Engineer: The target is the bacterial type I-E CRISPR-associated protein Cas6/Cse3/CasE.

Target sequence: MTTPLTMLELRLNPQGLIRFAQENSVNRNRDEDLGYATHAWLKALFQERSPKPYRLIHGASLKLLGYSSDSGPALLEQAQAFASPLALGVTRIEDLQHAKPMPNEWRPGRRLGFEVVVCPTSRKEGHEKDLYRHRMERLTEGERAPSRETVYREWLKKQMGDAARLETAHLEKFRFVSHYRREMGQKKLERPQALLKGVLTVADSDTFNRLLARGIGRHRAFGYGMLLLKPA

Starting minibinder sequence: STYLYLIPKKKSEYSLVILEVDDDNKVKSATLFLNAGEISEADAVFDPDKRSATVTYDGKSYEFKLAVYGIIEQ

Modelled complex:
């Protein structure tokens, strides 16, 4: 591990983000989440330095948490140099100078609470499919169907690999999120959006740092895969 | 709580409403945004099947449609 991971926290103006999405002509009136809008906005601010993974926190205000290999000051300099006024109006970019480095040493055996929003899918023959639906289609005769929680827990265990041992994982919330593509009158696309919470034990510090930096699963540039940590 | 972001179905002086809903999609609060950026509290009823809401403010009703949705709440 050569670069400390930066944790970002930005407060977003929801009206500004929606206006940015509208002015930039993506299918914003049809999509049921902010993933593509936020992705486009981060690219407008930071270009190739766009933070990922990230997570939107919804509440009385809209917040973005993210990991980046760039420092807060470096990201601020990038945005000041290249971002459009519309992109700059979505957040107070000066808040980037207060971004904090994450710990970069994780003692093997350390237990941590976690939560992560993931899109657990596989890609078969050019088509992305919910892992639970894929599993249900592959049941053999007499086989008892596992729960969605069990399928996603086993998937998360594989995603953690040698970085950590998954002690527990619970499916706290699940929804299909609809997306539309305007090309040729496309139909509604659905993606699983799953909030998993639980406890893990670190197995290897460097591999764990790489897991945090890379994120878990698909669509990490679109608001999925940021592993958030807390005391166990 | 779950937070839902809805935009008006027709041109309106209001550009956005954010709904806080419970697990039964009953609206706990509705925050209405004017085009100029000022906010107001409103009343709303969310229809999860139609993915839309009727928002009532100052004696008038407005129709909003689900535009942005997230599952992460505090």
């Amino acid at each position: 591990m050569t670069t400390p991971l930066t944790m970002l926290e930005l407060r977003l103006n929801p009206q500004g983000l929606i206006r940015f999405a509208q002015e930039n002509s993506v299918n914003r009136n049809r999509d049921e989440d902010l993933g593509y809008a936020t992705h486009a906005w981060l690219k407008a601010l930071f270009q190739e330095r766009s933070p990922k993974p990230y997570r939107l926190i919804h509440g009385a205000s809209l917040k973005l948490l993210g990991y980046s290999s760039d420092s807060g000051p470096a990201l601020l300099e990038q945005a000041q140099a290249f971002a459009s006024p519309l992109a700059l109006g979505v957040t107070r970019i000066e808040d980037l100078q207060h971004a904090k480095p994450m710990p970069n040493e994780w003692r093997p055996g350390r237990r941590l609470g976690f939560e992560v929003v993931v899109c657990p899918t596989s890609r078969k023959e050019g088509h992305e499919k919910d892992l639970y639906r894929h599993r249900m289609e592959r049941l053999t005769e007499g086989e008892r169907a596992p729960s969605r929680e069990t399928v996603y827990r086993e998937w998360l265990k594989k995603q953690m690999g040698d970085a950590a041992r998954l002690e527990t994982a619970h499916l706290e919330k699940f929804r299909f999120v609809s997306h539309y593509r305007r090309e040729m009158g496309q139909k509604k696309l659905e993606r699983p959006q799953a909030l998993l919470k639980g406890v893990l034990t670190v197995a290897d510090s460097d591999t764990f740092n790489r897991l945090l930096a890379r994120g878990i699963g698909r669509h990490r540039a679109f608001g999925y895969g940021m592993l958030l940590l807390k005391p166990a | 709580s779950t937070y839902l972001y809805l935009i008006p179905k027709k041109k309106s002086e209001y550009s956005l409403v954010i709904l806080e809903v419970d697990d039964d999609n009953k609206v706990k609060s509705a925050t209405l945004f004017l085009n100029a950026g000022e906010i107001s509290e409103a009343d709303a009823v969310f229809d999860p099947d139609k993915r839309s809401a009727t928002v009532t403010y100052d004696g008038k009703s407005y129709e909003f449609k689900l535009a942005v949705y997230g599952i992460i709440e505090q």

Analyst: All structures and binding changes here come from a model's predictions of each variant's interface, not from measurements.

Engineer: How does the binder with p.Phe33Tyr in strand 3 and p.Tyr69Gln in strand 7 compare with the start?

Analyst: The start cannot be placed reliably on the target, so its contacts are unknown. The variant probably outperforms it and becomes the incumbent, the design that further swaps build on. Binder Tyr33 rests against target Gln15, and binder Gln69 hydrogen-bonds with target Leu34, backbone to backbone. Either swap could be what settles the binder.

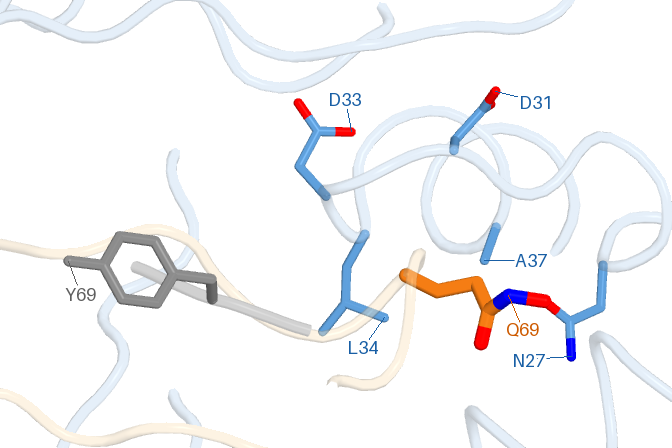
The p.Tyr69Gln swap near target Asp31, Asp33 and Leu34, with the old binder overlaid on the new pose, the old side chain gray, the new one orange and target residues blue. Dashes in these pictures mark polar contacts in a single prediction; the text follows the consensus of the predictions, so the two can differ.

Engineer: Do p.Leu34Asp in strand 3 and p.Glu73Asn in the C-terminal loop strengthen binding?

Analyst: Binder Leu34 hydrogen-bonds through its backbone to target Gln15, while Glu73 has no consistent partner. Yes, predicted binding strengthens, and both swaps are kept. Asp34 retains the backbone bond, and Asn73 grazes target His58. Such small contact changes don't explain the gain or show which swap supplies it.

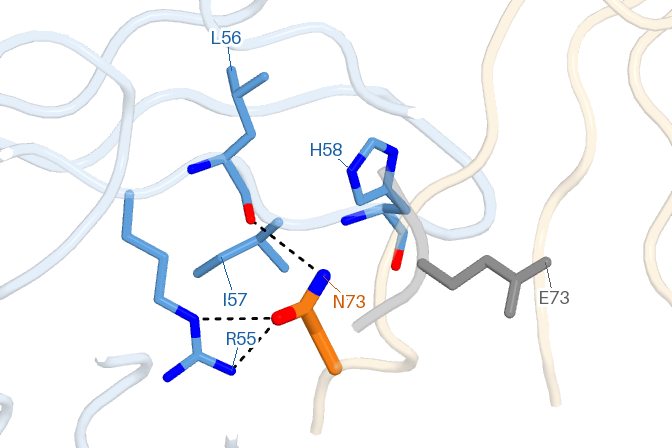
The p.Glu73Asn swap beside target Ile57 and His58, with the old binder overlaid on the new pose.

Engineer: What does the reversal p.Gln69Tyr do to affinity?

Analyst: In this incumbent, the backbone of binder Gln69 pairs with that of target Glu32. The swap lowers predicted affinity, so Gln69 stays. Tyrosine preserves the pairing and adds packing against target Glu32 and Arg175, so more contact need not mean a better interface. The bulky ring may suit this strand less well than flexible glutamine.

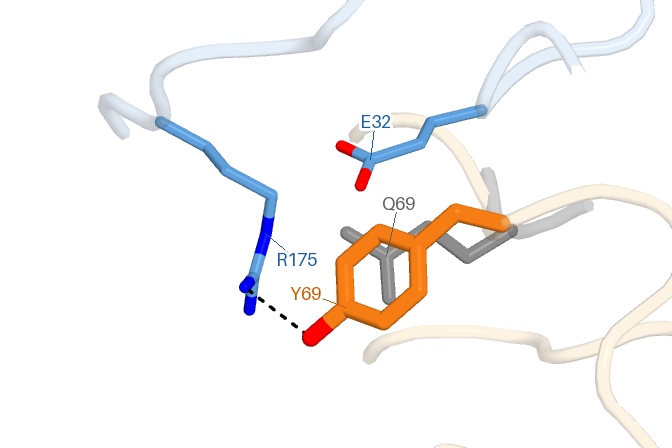
The p.Gln69Tyr swap with target Glu32 and Arg175.

Engineer: How does p.Leu66Trp, in strand 7, fare against the incumbent?

Analyst: Binder Leu66 makes no lasting contact with the target. The variant probably matches the incumbent and is not kept. The binder shifts, but tryptophan only brushes target Asp31, suggesting that the larger side chain finds little to grip.

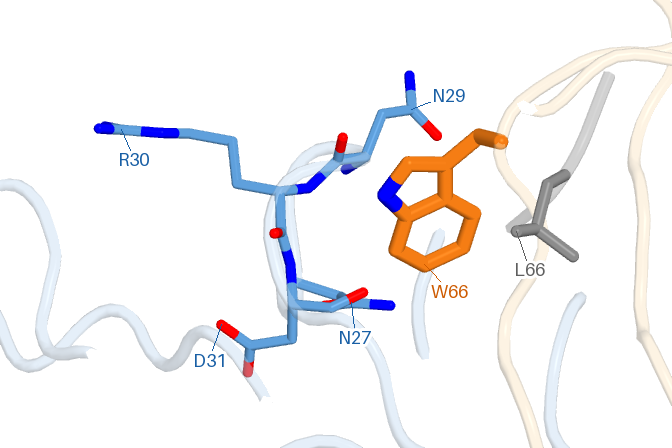
The p.Leu66Trp swap near target Asn27, Asn29, Arg30 and Asp31.

Engineer: Do p.Tyr5Met in strand 1 and p.Gln74Asn at the C-terminus strengthen binding?

Analyst: Binder Tyr5 lies against target Pro14 and His58 and hydrogen-bonds to the histidine, while Gln74 skims target Ile57 and Glu115. No, predicted binding gets weaker, and the pair is dropped. Met5 contacts target Pro14, Ile18, Leu34 and His58 without that hydrogen bond, and Asn74 stays peripheral. Losing the tyrosine hydroxyl is a plausible cause, though neither swap is isolated.

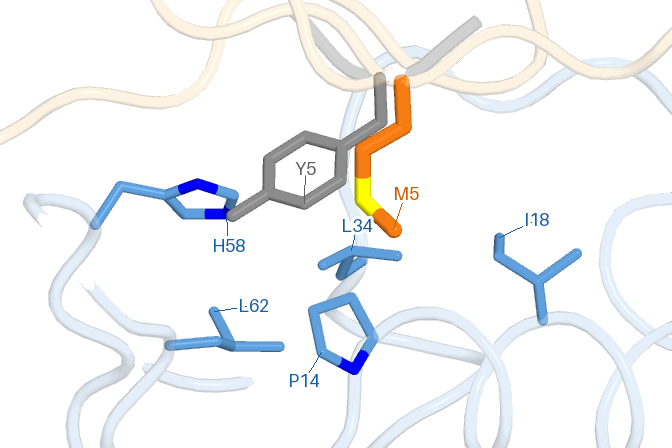
The p.Tyr5Met swap among target Pro14, Ile18, Leu34 and His58.

Engineer: What do p.Tyr3Asn in strand 1 and p.Gln74Arg do to affinity?

Analyst: Binder Tyr3 sits against target His58 and Gly59, and Gln74 has its faint contacts with target Ile57 and Glu115. Predicted affinity holds steady, so the incumbent stays. Asn3 contacts and hydrogen-bonds to His58, and Arg74 just reaches target Leu195. Binder Gln69 gains hydrogen bonds to target Leu34 and Arg175, and Gly70 also bonds to Arg175. These may offset the missing ring.

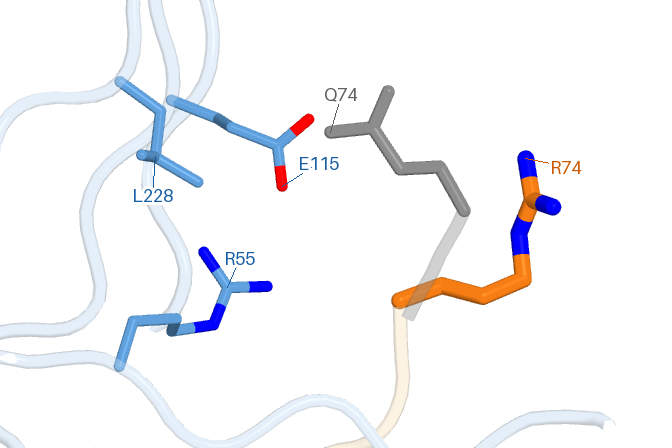
The p.Gln74Arg swap near target Arg55, Glu115 and Leu228.

Engineer: How does p.Thr2Asp, in strand 1, compare with the incumbent?

Analyst: Binder Thr2 only grazes target Lys173 and Arg175. The variant probably outperforms the incumbent by a wide margin, and replaces it. Asp2 forms salt bridges with both basic residues. Backbone hydrogen bonds also appear from binder Gln69, Gly70 and Ile71 to target Leu34, Arg175 and His58, respectively. Matching a positive patch with a carboxylate likely anchors the first strand and helps seat the C-terminal stretch.

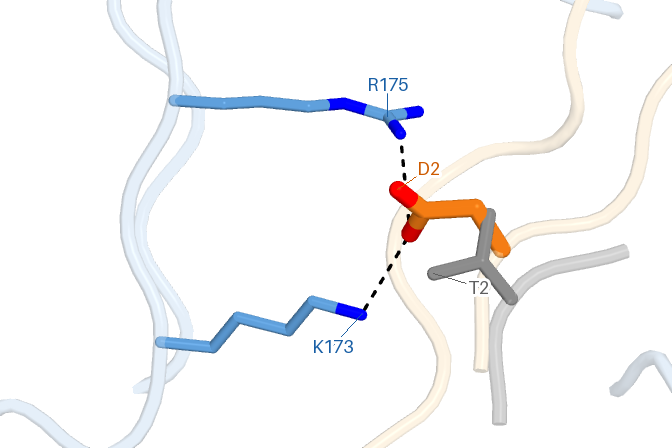
The p.Thr2Asp swap with target Lys173 and Arg175.

Engineer: Do p.Asn35His in a loop and p.Ala67Val in strand 7 strengthen binding?

Analyst: Binder Asn35 lightly contacts target Gln15 and Arg19, as Ala67 does target Arg30 and Glu32. No, binding is predicted to weaken, and neither is kept. His35 has the same faint contacts, while Val67 brushes target Ile18, Arg30 and Asp31. The contacts offer no clear reason for the loss.

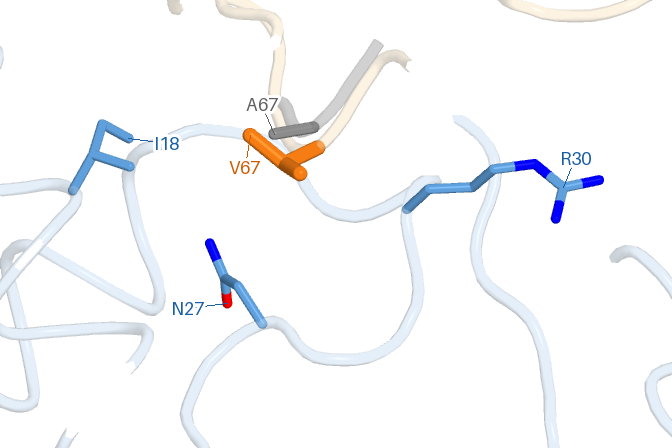
The p.Ala67Val swap near target Ile18, Asn27 and Arg30.

Engineer: What does p.Ser29Lys, in strand 3, do to affinity?

Analyst: Binder Ser29 has no stable target partner. The swap does nothing meaningful to computed affinity and is left out. Lysine finds no partner either, so its charge is probably too far from the interface to matter.

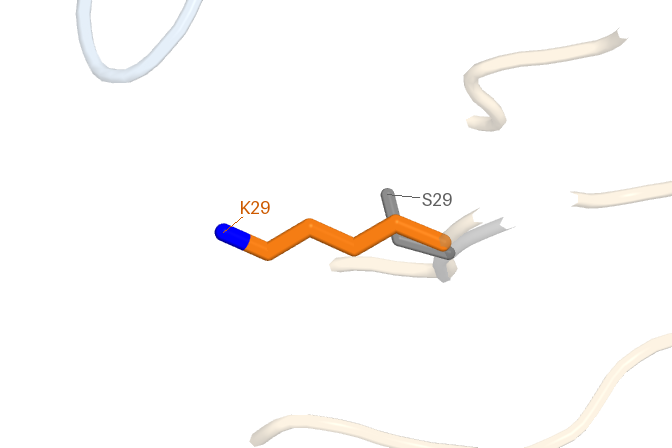
The p.Ser29Lys swap, with no target residue near enough to draw.

Engineer: How does p.Ala67Val fare when paired with p.Asn35Glu?

Analyst: Again, binder Asn35 starts out skimming target Gln15 and Arg19, and Ala67 target Arg30 and Glu32. This variant probably falls far below the incumbent, which stays. Glu35 and Val67 gain backbone hydrogen bonds to target Arg19 and Asp31, respectively, but binder Ser1 loses its bond to target Lys173. Valine may be a liability in both pairings, while the deeper drop suggests that glutamate suits position 35 less than histidine does alongside it.

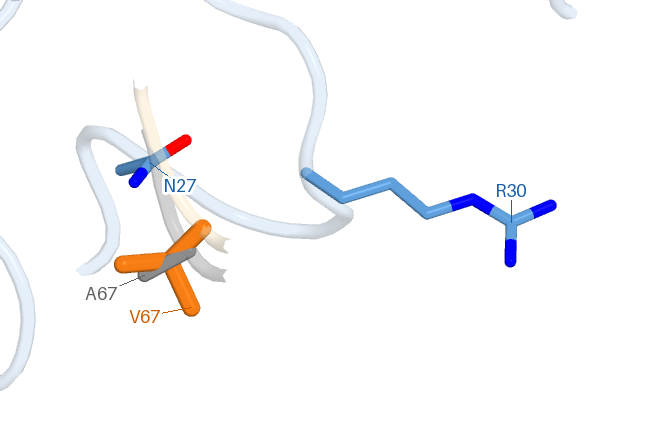
The p.Ala67Val swap beside target Asn27 and Arg30.

Engineer: Does p.Ile72Asp, in the C-terminal loop, strengthen binding?

Analyst: Binder Ile72 nestles among target Val117, Lys173, Arg175, Gln193, Ala194 and Leu195, with a backbone hydrogen bond to Gln193. No, predicted binding gets much weaker, so Ile72 stays. Asp72 holds no lasting contact, and the binder moves, with Tyr3 reaching target Ala60 and Tyr5 reaching target Gly59 and Leu62. Binder Ser1, Asp2 and Tyr5 lose their links to target Lys173, Arg175 and Leu34, respectively. Despite the nearby positive charges, this site appears to need a hydrophobic side chain.

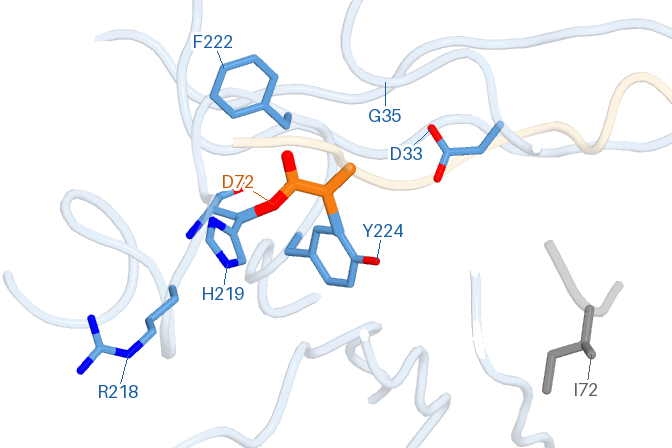
The p.Ile72Asp swap near target Asp33, Arg218, His219 and Phe222, with the old binder overlaid on the new pose.

Engineer: What do p.Ser15Lys in strand 2 and p.Arg51Glu in strand 6 do to affinity?

Analyst: Binder Ser15 hydrogen-bonds to target Gln15, and binder Arg51 lies against target Asp31 in a salt bridge. The pair sharply lowers predicted affinity and is rejected. The binder can no longer be placed reliably, so there are no new contacts to read. Glutamate could repel Asp31, and lysine could crowd the space serine fits, but their effects can't be separated.

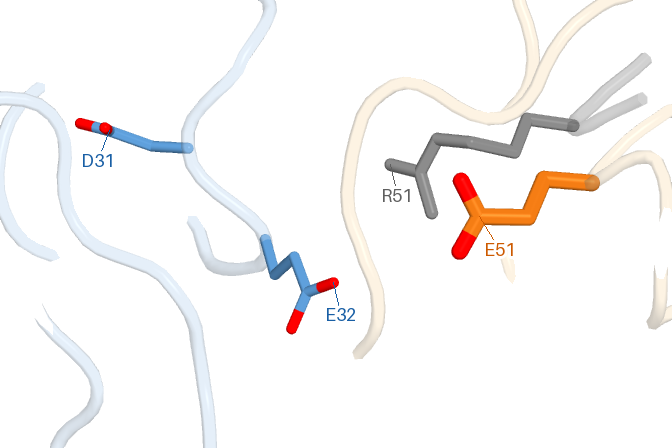
The p.Arg51Glu swap with target Asp31 and Glu32.

Engineer: How does p.Val68Glu, in strand 7, compare with the incumbent?

Analyst: Binder Val68 rests against target Glu32, Asp33 and Leu34. The variant probably underperforms by a large margin, so valine stays. The binder shifts, putting Glu68 against target Arg30 and binder Arg51 near that same positive charge. The Asp2 salt bridge to target Arg175 disappears, as do the backbone bonds from Gln69 and Gly70. The target's acidic loop likely repels a carboxylate where it accepts a compact, uncharged group.

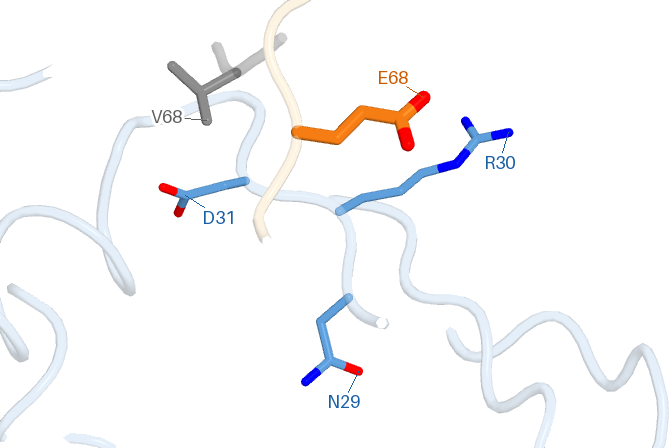
The p.Val68Glu swap near target Asn29, Arg30 and Asp31, with the old binder overlaid on the new pose.

Engineer: Do p.Asp2Pro in strand 1 and p.Ile71Tyr in the C-terminal loop strengthen binding?

Analyst: Binder Asp2 pairs with target Lys173 and Arg175. Ile71 contacts target Asp33, Gln193 and Gly223, and its backbone bonds to His58. No, modelled binding is far weaker, and both swaps are discarded. Pro2 has no steady partner, Tyr71 keeps only Gln193, and hydrogen bonds from binder Ser1, Gly70 and Asn73 vanish. Proline removes the charge and may distort the strand, while tyrosine may be too large for its niche.

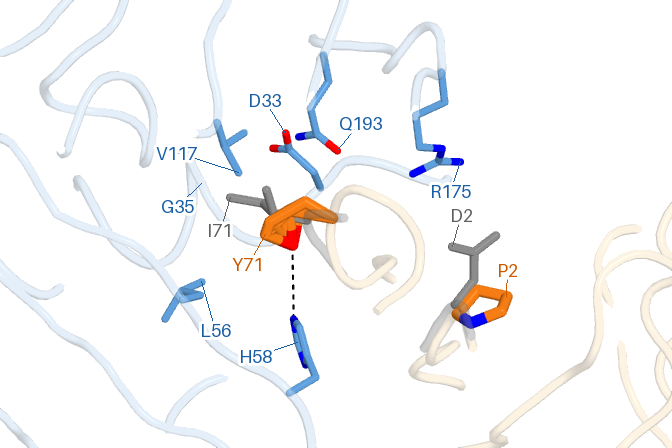
The p.Ile71Tyr and p.Asp2Pro swaps with target Asp33, His58, Arg175 and Gln193.

Engineer: What do p.Tyr33Phe in strand 3 and p.Asn73Glu in the C-terminal loop do to affinity?

Analyst: Binder Tyr33 leans on target Pro14 and Gln15. Asn73 contacts target Ile57 and His58 and hydrogen-bonds to the histidine's backbone. Predicted affinity drops steeply, so the incumbent stands. Phe33 keeps the ring's contacts, but Glu73 retains only packing against His58. Binder Arg51 gains contact with target Glu32, while Tyr5 leaves target Leu34 and the Gln69 and Gly70 backbone bonds break. This points toward position 73, where glutamate cannot donate a hydrogen bond as the amide can, though Phe33 may contribute.

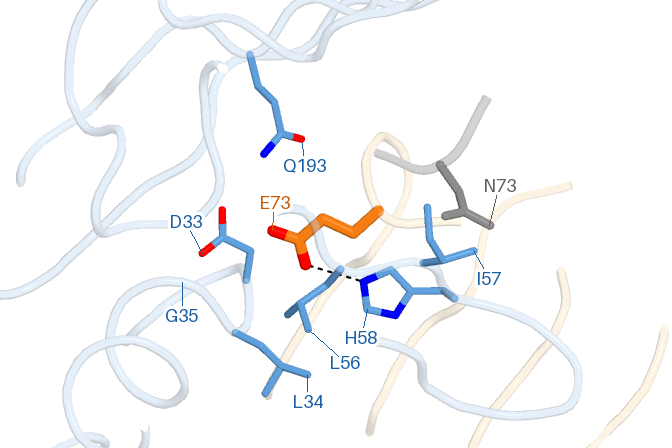
The p.Asn73Glu swap near target Leu34, Ile57, His58 and Gln193.

Engineer: How do p.Asp2Tyr and p.Leu66Phe together compare with the incumbent?

Analyst: Binder Asp2 has its salt bridges to target Lys173 and Arg175, and Leu66 now grazes target Asp31. The variant probably does far worse and is set aside. In a shifted pose, Tyr2 lies against target Arg175, Phe66 meets target Glu32, and Arg51 bonds to the backbone of target Arg30. Binder Val68 and Gln69 lose their hold on target Leu34, and Gly70 its bond to Arg175. Since tryptophan at 66 is tolerated in an earlier incumbent, the lost charge at position 2 is the likelier cause.

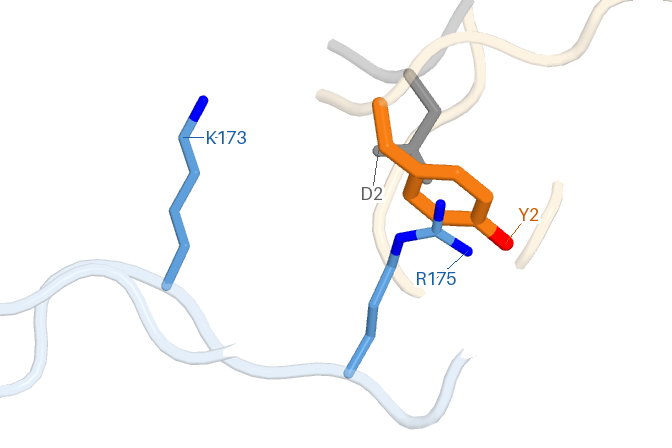
The p.Asp2Tyr swap with target Lys173 and Arg175.

Engineer: Does p.Leu16Gly, in strand 2, strengthen binding?

Analyst: Binder Leu16 covers Pro14, Gln15 and Ile18 on a target helix. No, binding is expected to weaken greatly, so leucine stays. No dependable bound arrangement emerges. Glycine removes the hydrophobic side chain and makes the backbone more flexible, so both the interface and the binder's sheet may suffer.

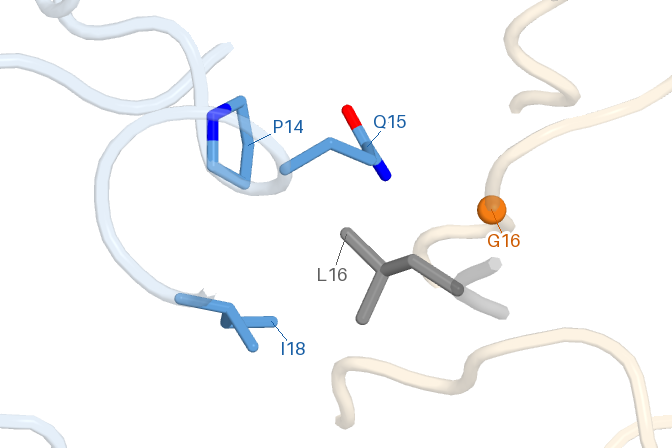
The p.Leu16Gly swap with target Pro14, Gln15 and Ile18.

Engineer: What do p.Ser1Glu and p.Tyr3His, both in strand 1, do to affinity?

Analyst: Binder Ser1 makes a backbone hydrogen bond to target Lys173, and Tyr3 rests on target His58 and Gly59. The pair lowers predicted affinity greatly and is not kept. Glu1 has no consistent contact, and His3 retains only His58. Asparagine at position 3 is tolerated in an earlier pairing, which hints that position 1 matters here, but neither swap is tested alone.

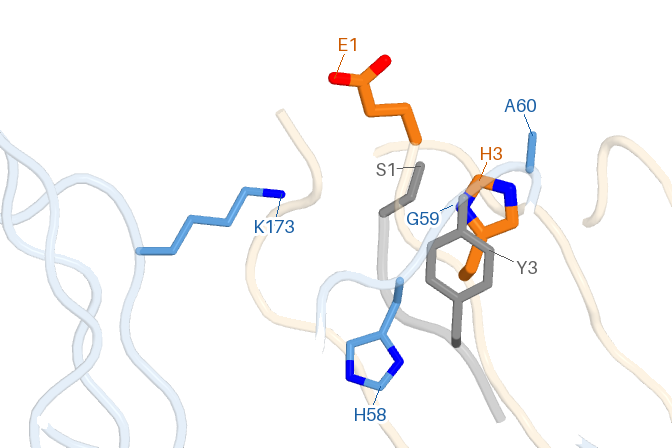
The p.Tyr3His and p.Ser1Glu swaps near target His58, Gly59, Ala60 and Lys173.

Engineer: Which design is best overall?

Analyst: It is the incumbent carrying p.Thr2Asp, p.Phe33Tyr, p.Leu34Asp, p.Tyr69Gln and p.Glu73Asn. It is predicted to bind far better than the start, with a confidently modelled interface.

Final sequence: SDYLYLIPKKKSEYSLVILEVDDDNKVKSATLYDNAGEISEADAVFDPDKRSATVTYDGKSYEFKLAVQGIINQ

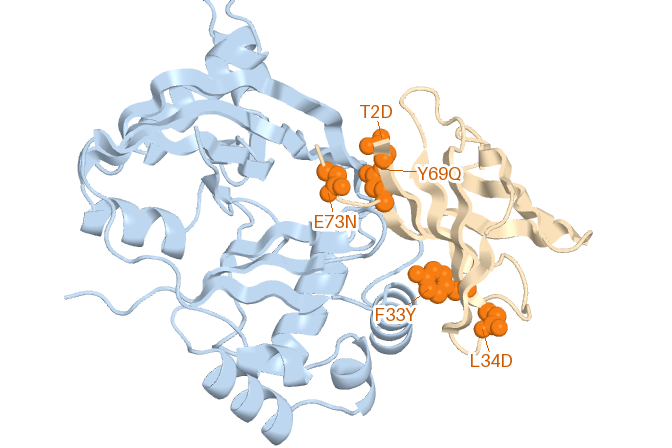
The whole final complex, with the target pale blue, the binder pale orange and side chains that differ from the start as orange spheres.

Engineer: What does this target want from a binder?

Analyst: The predictions favor aspartate at binder position 2, facing target Lys173 and Arg175, together with well-fitted hydrophobic side chains: Leu16 on the target helix, Val68 against target Glu32 to Leu34, and Ile72 by target Val117 and Leu195. They also prefer glutamine to tyrosine at 69, where the backbones pair. Single swaps support each of these.

Paired swaps give softer support to binder Ser1, Tyr5, Ile71 and Asn73, the last three engaging target His58, and to Ser15 and Arg51, facing target Gln15 and Asp31. Binder Tyr33 and Asp34 also meet Gln15, though their separate worth is unknown. Positions 29 and 66 appear to offer little.

The predictions disfavor acids at 68 or 72, glycine at 16, and variants that give up the charge at 2 or pair valine at 67 with a change at 35. New contacts elsewhere don't appear to compensate for dislodging the binder's N-terminus or its backbone from Gln69 to Ile72.